# Designing a minibinder for a LamG domain-containing protein

The target is a LamG domain-containing protein from the DPANN group.

Target sequence: MQIGVKEQHIEDLTKNTQMNVEEGSITFWIDVNKVKYNDNQATILLNWGNKDGSLFIVKDSDNKLKFFHVYYGFGRTDAEIDVRDLSSGEKHMVAVTWSVPKKEINLYIDGGKRKVKSLIKY

Starting binder sequence: MKEYEFSDDFIRVRVIEEDGEIILLTLQFLDPDDPNKVDYEVKQEVELPEGMTVEEFAKSFVRPQ

In silico complex, binder last:
């Protein structure tokens, strides 16, 4: 499984026609040298999209990791986890899932040691 | 040429449209503590989905105010 950081993932995936806005999952490792979890700066980790929708994963300037699911014409659903206390010297794994039929998105860090679910309302 | 803008606390979407086609989509991710500050932005060329107005498309990125 290939895992990378913002610069390698985002540009290659912005026009991924295989992305299914209705249901799917993504897992990747955050490079220990490219993301600082408490620096109050925003860093884009994932920007995927096609004609039906967009997915974003961001470590935001409030030091939260955020997952956005946008279904064009229907809306956006957000999930977030505070990450300011994650150790910058260790690898951390991020996983997200989304399912419109099940009406949920999920964000997981380190195999689910931190996790949150948000309800899709479309 | 028309310009559309919608925002919530997290994202400001701006769309430039001409003759029913999207010329440019700009997504601005806002500072959570200051919605007048843009932390970063993404610019994309996108096709408007069939049967969708530019306003409907742009509003997909933001929560209702």
């Amino acid at each position: 499984m290939q895992i990378g950081v913002k610069e390698q993932h985002i540009e290659d995936l912005t026009k991924n026609t295989q992305m299914n806005v209705e249901e799917g999952s993504i897992t990747f490792w955050i490079d220990v040298n490219k993301v600082k979890y408490n620096d109050n700066q925003a860093t884009i980790l994932l920007n995927w999209g096609n004609k039906d929708g967009s997915l974003f994963i961001v470590k935001d300037s409030d030091n939260k990791l955020k997952f956005f699911h946008v279904y064009y014409g229907f809306g956006r659903t957000d999930a977030e986890i505070d990450v300011r206390d994650l150790s910058s010297g260790e690898k951390h794994m991020v996983a997200v899932t989304w399912s419109v039929p099940k009406k949920e998105i999920n964000l997981y860090i380190d195999g689910g040691k931190r996790k949150v679910k948000s309800l899709i309302k479309y | 040429m028309k310009e559309y803008e919608f925002s919530d606390d997290f994202i400001r979407v701006r769309v430039i449209e001409e003759d029913g086609e999207i010329i440019l989509l700009t997504l601005q991710f806002l500072d959570p503590d200051d919605p007048n500050k843009v932390d970063y932005e993404v610019k994309q060329e996108v096709e408007l989905p069939e049967g969708m107005t530019v306003e409907e498309f742009a509003k997909s990125f933001v929560r209702p105010q």

Every structure and binding outcome here is a prediction from a modeled interface, and none is a measurement.

## 1. F29S and Y40F

The starting binder is the first template, the design to beat, and it has no reliable placement on the target. Will F29S in its third strand and Y40F in its fourth let it engage the target more strongly?

No, predicted binding is weaker. The variant loses an aromatic ring at one site and a hydroxyl at the other, but its placement is also uncertain, so no contacts explain the decline.

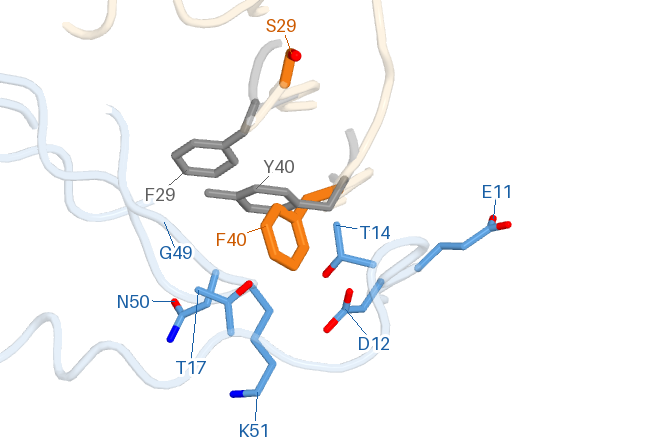
Y40F and F29S, with the old binder overlaid on the new pose, show old side chains in gray, new ones in orange and target residues, including D12, T14 and N50, in blue. The close-ups each come from a single predicted structure, whose polar contacts are dashed; the text goes by what most predictions agree on, which may be fewer bonds.

## 2. F29V and F61W

What does pairing F29V, a smaller side chain in strand 3, with F61W, a larger aromatic in the binder's helix, do to affinity?

It reduces the predicted affinity. No dependable binding arrangement emerges, and the effects of the two changes cannot be separated.

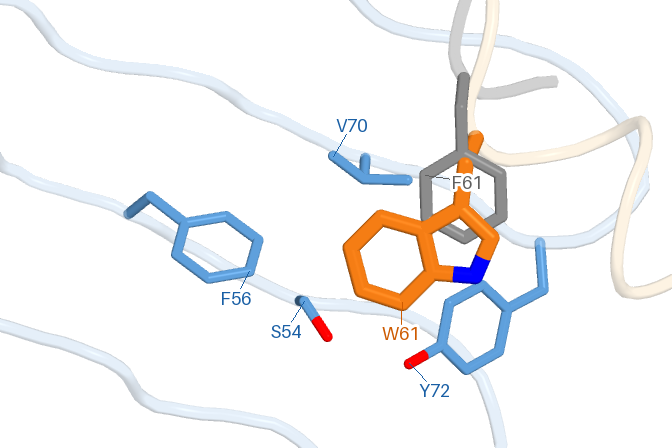
F61W is shown with target S54, F56, V70 and Y72.

## 3. I11W and F61H

True or false: I11W, adding bulk to strand 2, and F61H, putting a more polar ring on the helix, together make a weaker binder.

True, it is predicted to be weaker. Where it sits on the target remains unresolved, and so does the cause.

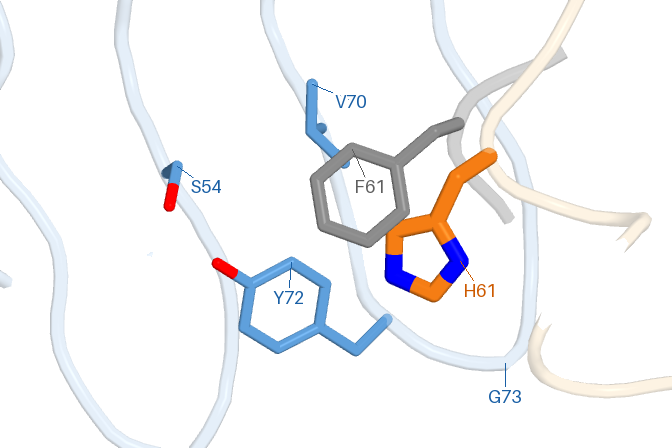
F61H is shown with target S54, V70, Y72 and G73.

## 4. F29L

On its own, F29L removes the ring in strand 3 while keeping the position hydrophobic. For binding, is this an upgrade or a downgrade?

It is a predicted downgrade. This suggests that phenylalanine offers something leucine lacks, though there are no trustworthy contacts to show what.

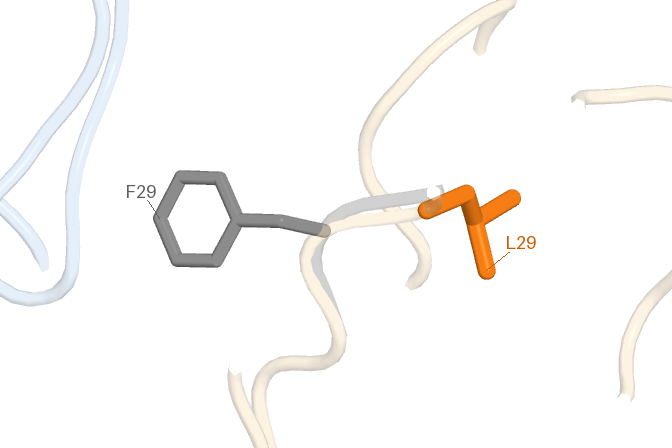
F29L is shown with the old binder overlaid on the new pose and no target residue close enough to draw.

## 5. E56N and F61S

In the binder's helix, E56N removes a negative charge and F61S removes a ring. Will they let it engage the target more strongly?

No, it is expected to bind about as strongly. Neither design docks convincingly, so the tie says little about these positions. The starting binder remains the template.

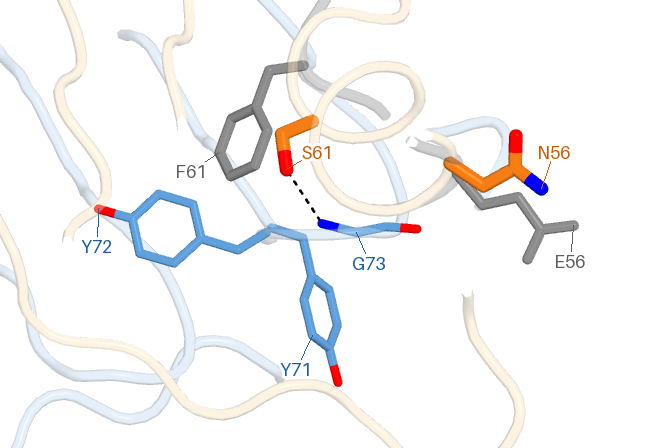
F61S and E56N appear with target Y71, Y72 and G73, with the old binder overlaid on the new pose.

## 6. F10L and V42L

F10L trims a binder loop residue, and V42L lengthens a side chain in strand 4. Neither old residue has an established contact. What does the pair do to affinity?

It raises predicted affinity greatly, and the binder now takes a well-defined position. Its L42 rests against target F56, while L10 only grazes target K66, F68, R76 and D78. Leucine's extra reach may improve hydrophobic packing on F56, but either change could be responsible. This variant becomes the template.

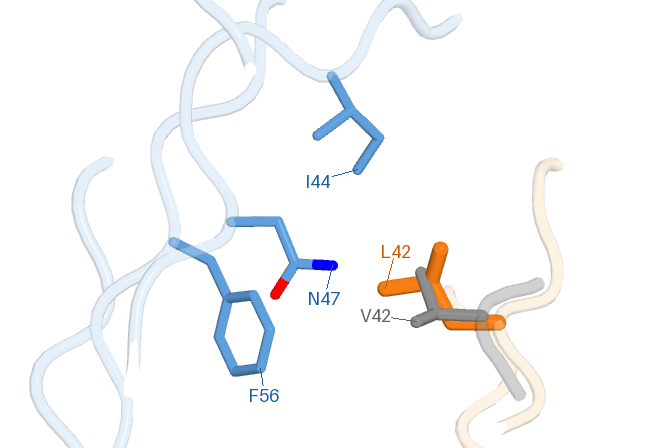
V42L is shown with target I44, N47 and F56.

## 7. F29L

In the new template, binder F29 nestles against target I44, F56, V58 and F68. True or false: F29L weakens binding in this setting.

True, modeled binding becomes much weaker, and the binder loses its defined position. Leucine probably cannot cover this hydrophobic patch as a broad, flat ring does.

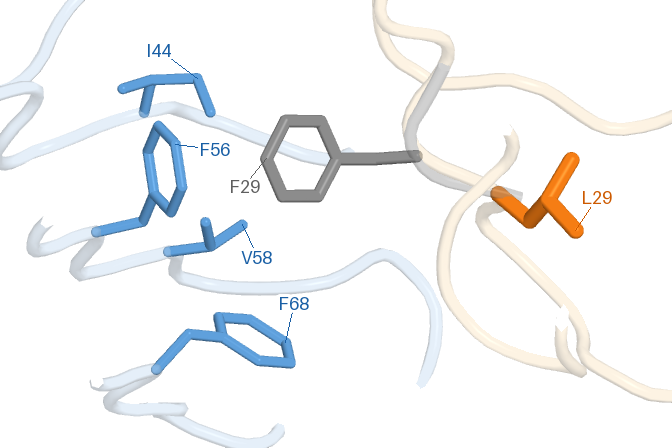
F29L is overlaid on the template's pose beside target I44, F56, V58 and F68.

## 8. F29Y and R63E

F29Y adds a hydroxyl to the ring on that same patch. R63E reverses the charge of a binder loop residue that forms a salt bridge with target D78 and lies near the like-charged target R76. Is the variant an upgrade or a downgrade?

It is a large predicted downgrade, with no reliable placement. Burying a hydroxyl and facing D78 with an acid could both be costly, and this pair cannot tell them apart.

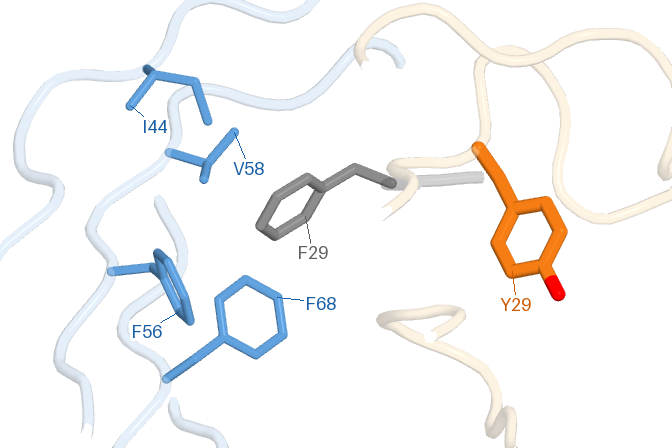
F29Y is overlaid on the template's pose beside target I44, F56, V58 and F68.

## 9. P49L and V62Y

In the binder's loops, P49 lies against target Y72 and V62 just brushes target R76. Will P49L with V62Y strengthen engagement?

No, predicted binding is far weaker, and the docking becomes uncertain. Losing proline may loosen the loop that meets Y72, or tyrosine may be too bulky at position 62.

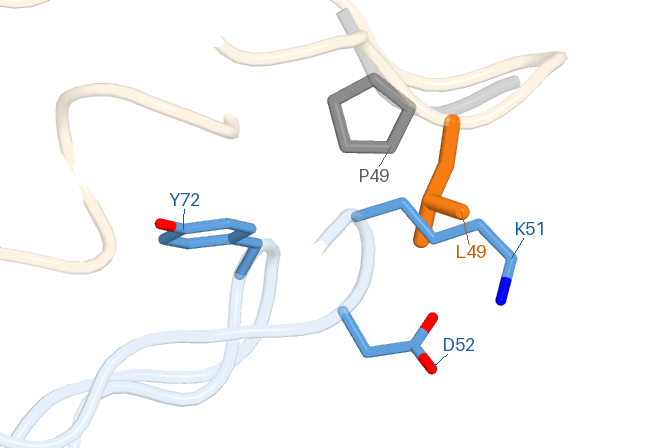
P49L is shown with target K51, D52 and Y72.

## 10. V46F

Binder V46 sits in a loop and makes no consistent contact with the target. What does V46F do to affinity?

It raises computed affinity sharply. F46 now presses against target Y72, probably because the larger ring spans a gap that valine cannot. Elsewhere, binder L10 gains packing with target F68, binder D39 meets target A42, and binder Q44 forms a hydrogen bond to target N47. V46F joins the template.

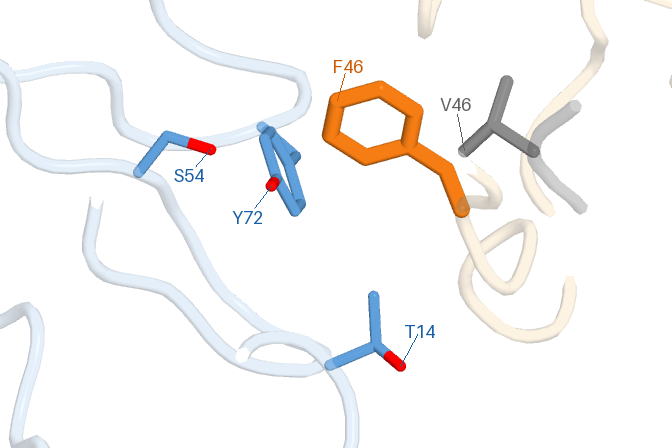
V46F is shown with target T14, S54 and Y72.

## 11. L10K and V62L

Binder L10 leans on target F68, while V62 makes only glancing contact with target R76. True or false: the loop changes L10K and V62L make a weaker binder.

False, it is predicted to be stronger. K10 forms salt bridges with target D78 and E80, and L62 makes a backbone-to-backbone hydrogen bond with target R76. These polar links appear to outweigh lost packing, including binder I11 on target F68 and binder D39 on target A42. Neither change is tested alone, and both enter the template.

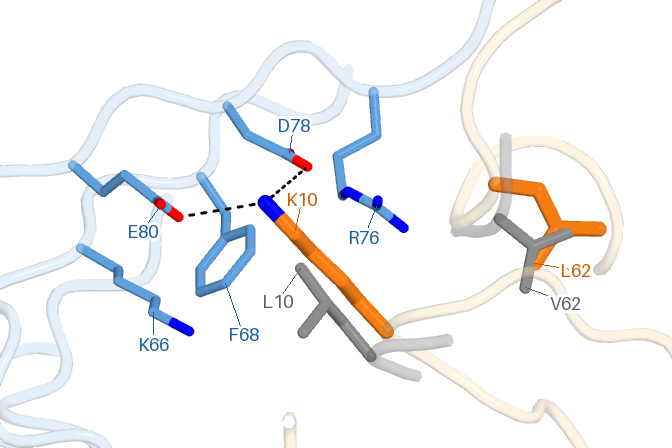
L10K and V62L are shown with target K66, F68, R76, D78 and E80.

## 12. P32M

P32, in a binder loop, sits against target D60 and D62. For binding, is P32M an upgrade or a downgrade?

It is a downgrade in predicted binding. M32 keeps only the D62 contact, and binder K10 now lies near target K66, another positive charge. Proline's compact, rigid ring may hold this loop in a shape that flexible methionine does not.

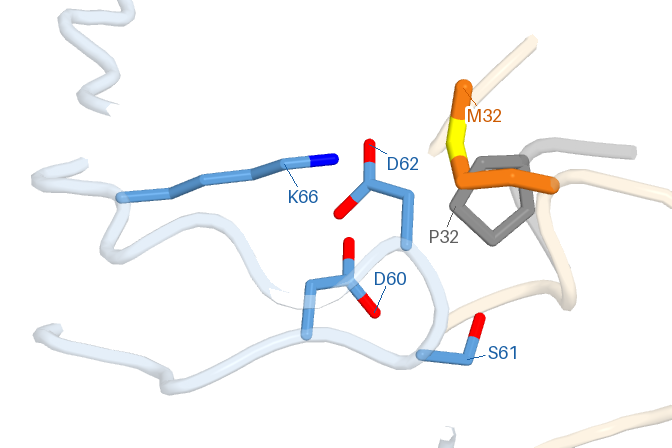
P32M is shown with target D60, S61, D62 and K66.

## 13. F29Y

In the current template, binder F29 contacts target F56 and F68. Will F29Y alone let the binder engage more strongly?

No, it is expected to engage much less strongly. Y29 keeps F68 but loses F56, and binder P32 slips off target D60. The added hydroxyl is the only chemical difference, so it likely fits this nonpolar patch poorly.

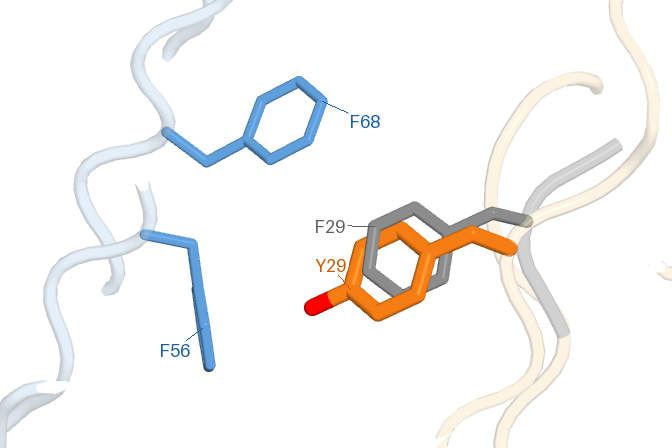
F29Y is shown with target F56 and F68.

## 14. D8E and I11Y

Target R76 forms a salt bridge with binder loop residue D8 and lies against binder I11 in strand 2. What do D8E and I11Y together do to affinity?

They reduce predicted affinity severely, leaving no dependable pose. The charge is preserved, but both side chains grow, so either might disturb a close fit around R76.

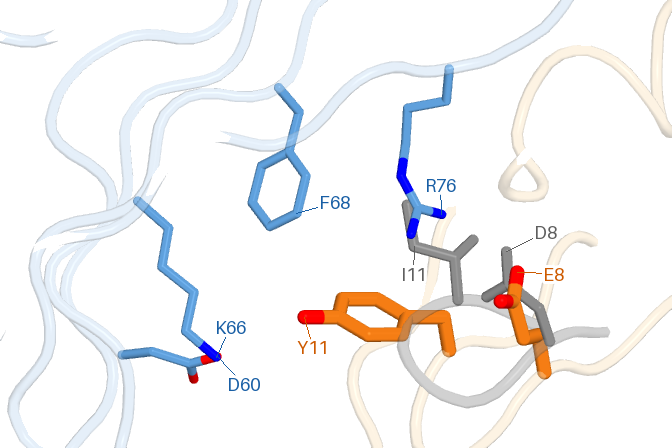
I11Y and D8E are shown with target D60, K66, F68 and R76.

## 15. F6L

F6, in the binder's first strand, has no lasting target contact. True or false: F6L weakens binding.

False, predicted binding barely shifts. L6 also stays clear of the interface, which probably explains the tolerance. The template keeps F6.

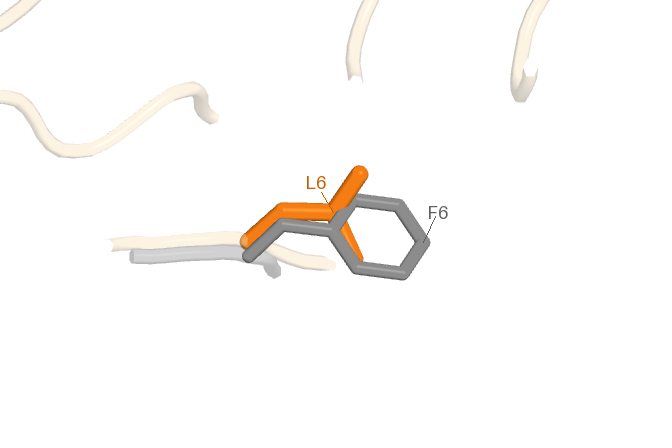
F6L is shown with no target residue near enough to draw.

## 16. P32K

P32K puts a positive charge where the binder's proline touches the acidic target residues D60 and D62. Is it an upgrade or a downgrade?

The prediction is a downgrade. K32 forms no salt bridge or other steady contact with the target. As with methionine, a flexible chain seems a poor substitute for proline's shape, even with a complementary charge.

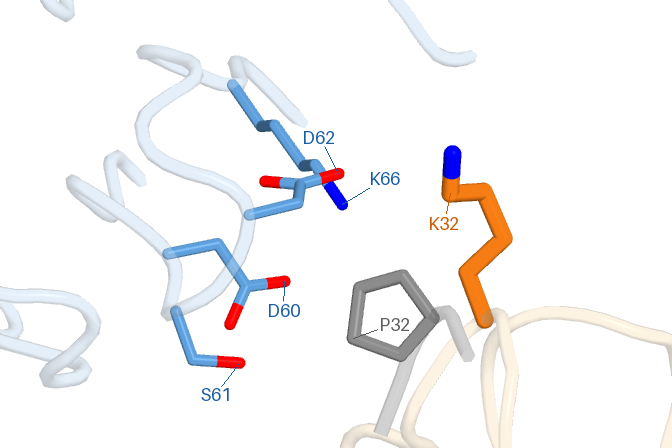
P32K is shown with target D60, S61, D62 and K66.

## 17. L27F

Binder L27, in strand 3, rests on target F56. Will L27F, offering a ring to that ring, strengthen engagement?

No, modeled binding is far weaker, and the placement becomes unreliable. Binder F29, L42 and F61 also meet F56 in the template, so there may be no room for a larger residue.

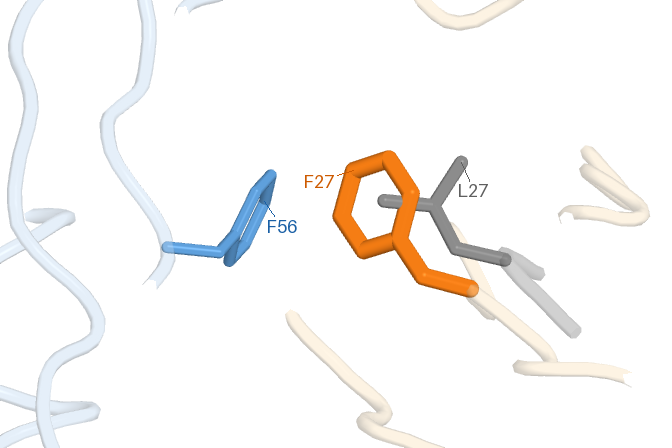
L27F is shown with target F56.

## 18. L27D

L27D replaces the same leucine on target F56 with a small acid. What does this do to affinity?

It cuts predicted affinity steeply, again without a settled pose. Aspartate would give up hydrophobic packing and be costly to bury. Together with L27F, this suggests that both size and nonpolar character matter here.

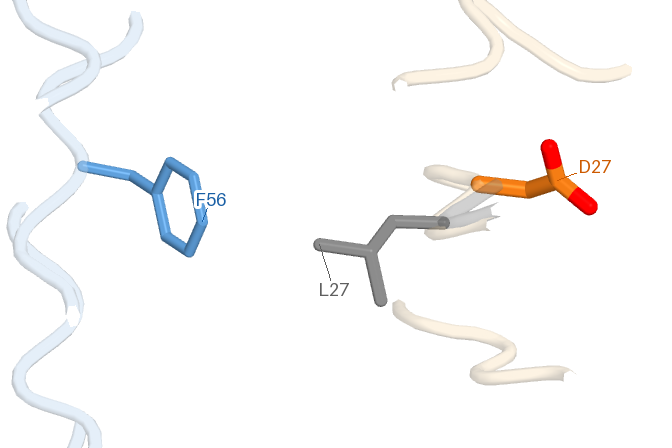
L27D is overlaid on the template's pose beside target F56.

## 19. P32S and R63M

Binder P32 touches target D60 and D62, while binder R63 pairs with target D78 and lies against target R76 despite their like charges. True or false: P32S with R63M makes a weaker binder.

True, and by a wide predicted margin. S32 touches and hydrogen-bonds to D62, binder D31 gains a hydrogen bond to target S61, and M63 still lies against R76. However, position 32 loses D60 and position 63 loses its salt bridge. These losses may outweigh the new bonds, though each change's share is unknown.

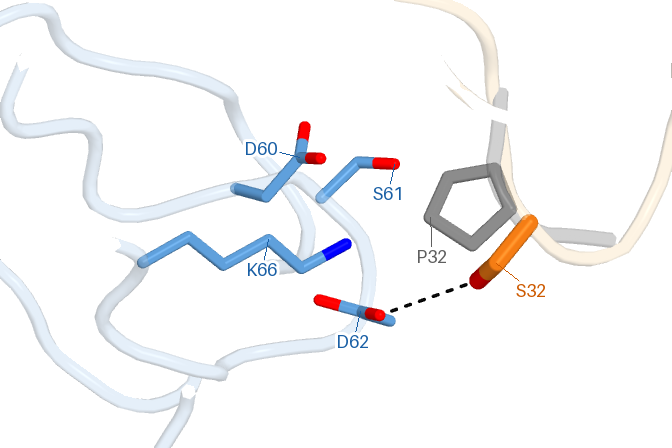
P32S is shown with target D60, S61, D62 and K66.

## What this target wants from a binder

The best design is variant 11, which differs from the start by F10K, V42L, V46F and V62L. It has a confidently modeled interface and is predicted to bind far more strongly than the starting binder.

Final sequence: MKEYEFSDDKIRVRVIEEDGEIILLTLQFLDPDDPNKVDYELKQEFELPEGMTVEEFAKSFLRPQ

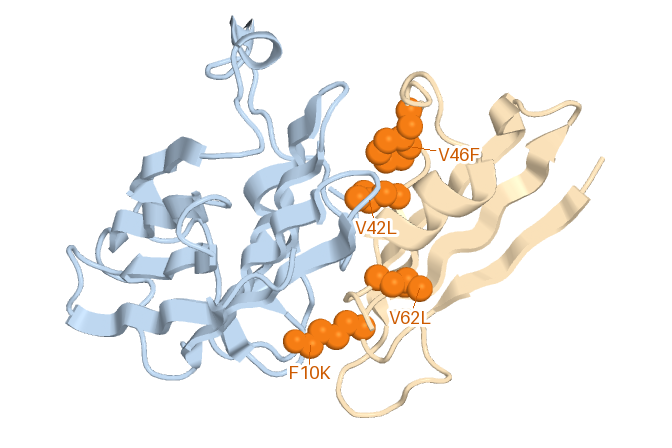
The whole final complex shows the target in pale blue, the binder in pale orange and the side chains that differ from the start as orange spheres.

The predictions favor a closely fitted hydrophobic center. Binder L27, F29, L42 and F61 gather around target F56, with F29 also reaching target F68. Among the residues tried, position 27 prefers leucine and position 29 phenylalanine. A second cluster surrounds target Y72, where an aromatic ring at binder position 46 gives a large predicted gain alongside P49, M52, F57, S60 and F61.

Beside these patches, the predictions favor complementary charges: an acid at binder position 8 for target R76, lysine at 10 for target D78 and E80, and arginine at 63 for D78. Binder L62 adds a backbone hydrogen bond to R76. The evidence for these positions comes from paired changes, so their individual worth is less certain. Against the target loop bearing D60 and D62, proline is the preferred residue at binder position 32.

The predictions argue against shrinking F29 or giving it a hydroxyl, putting a ring or an acid at position 27, and trading P32 for a long, flexible side chain. On this surface, a nearby opposite charge or an extra hydrogen bond appears to be no guarantee of a gain when it costs an existing close fit.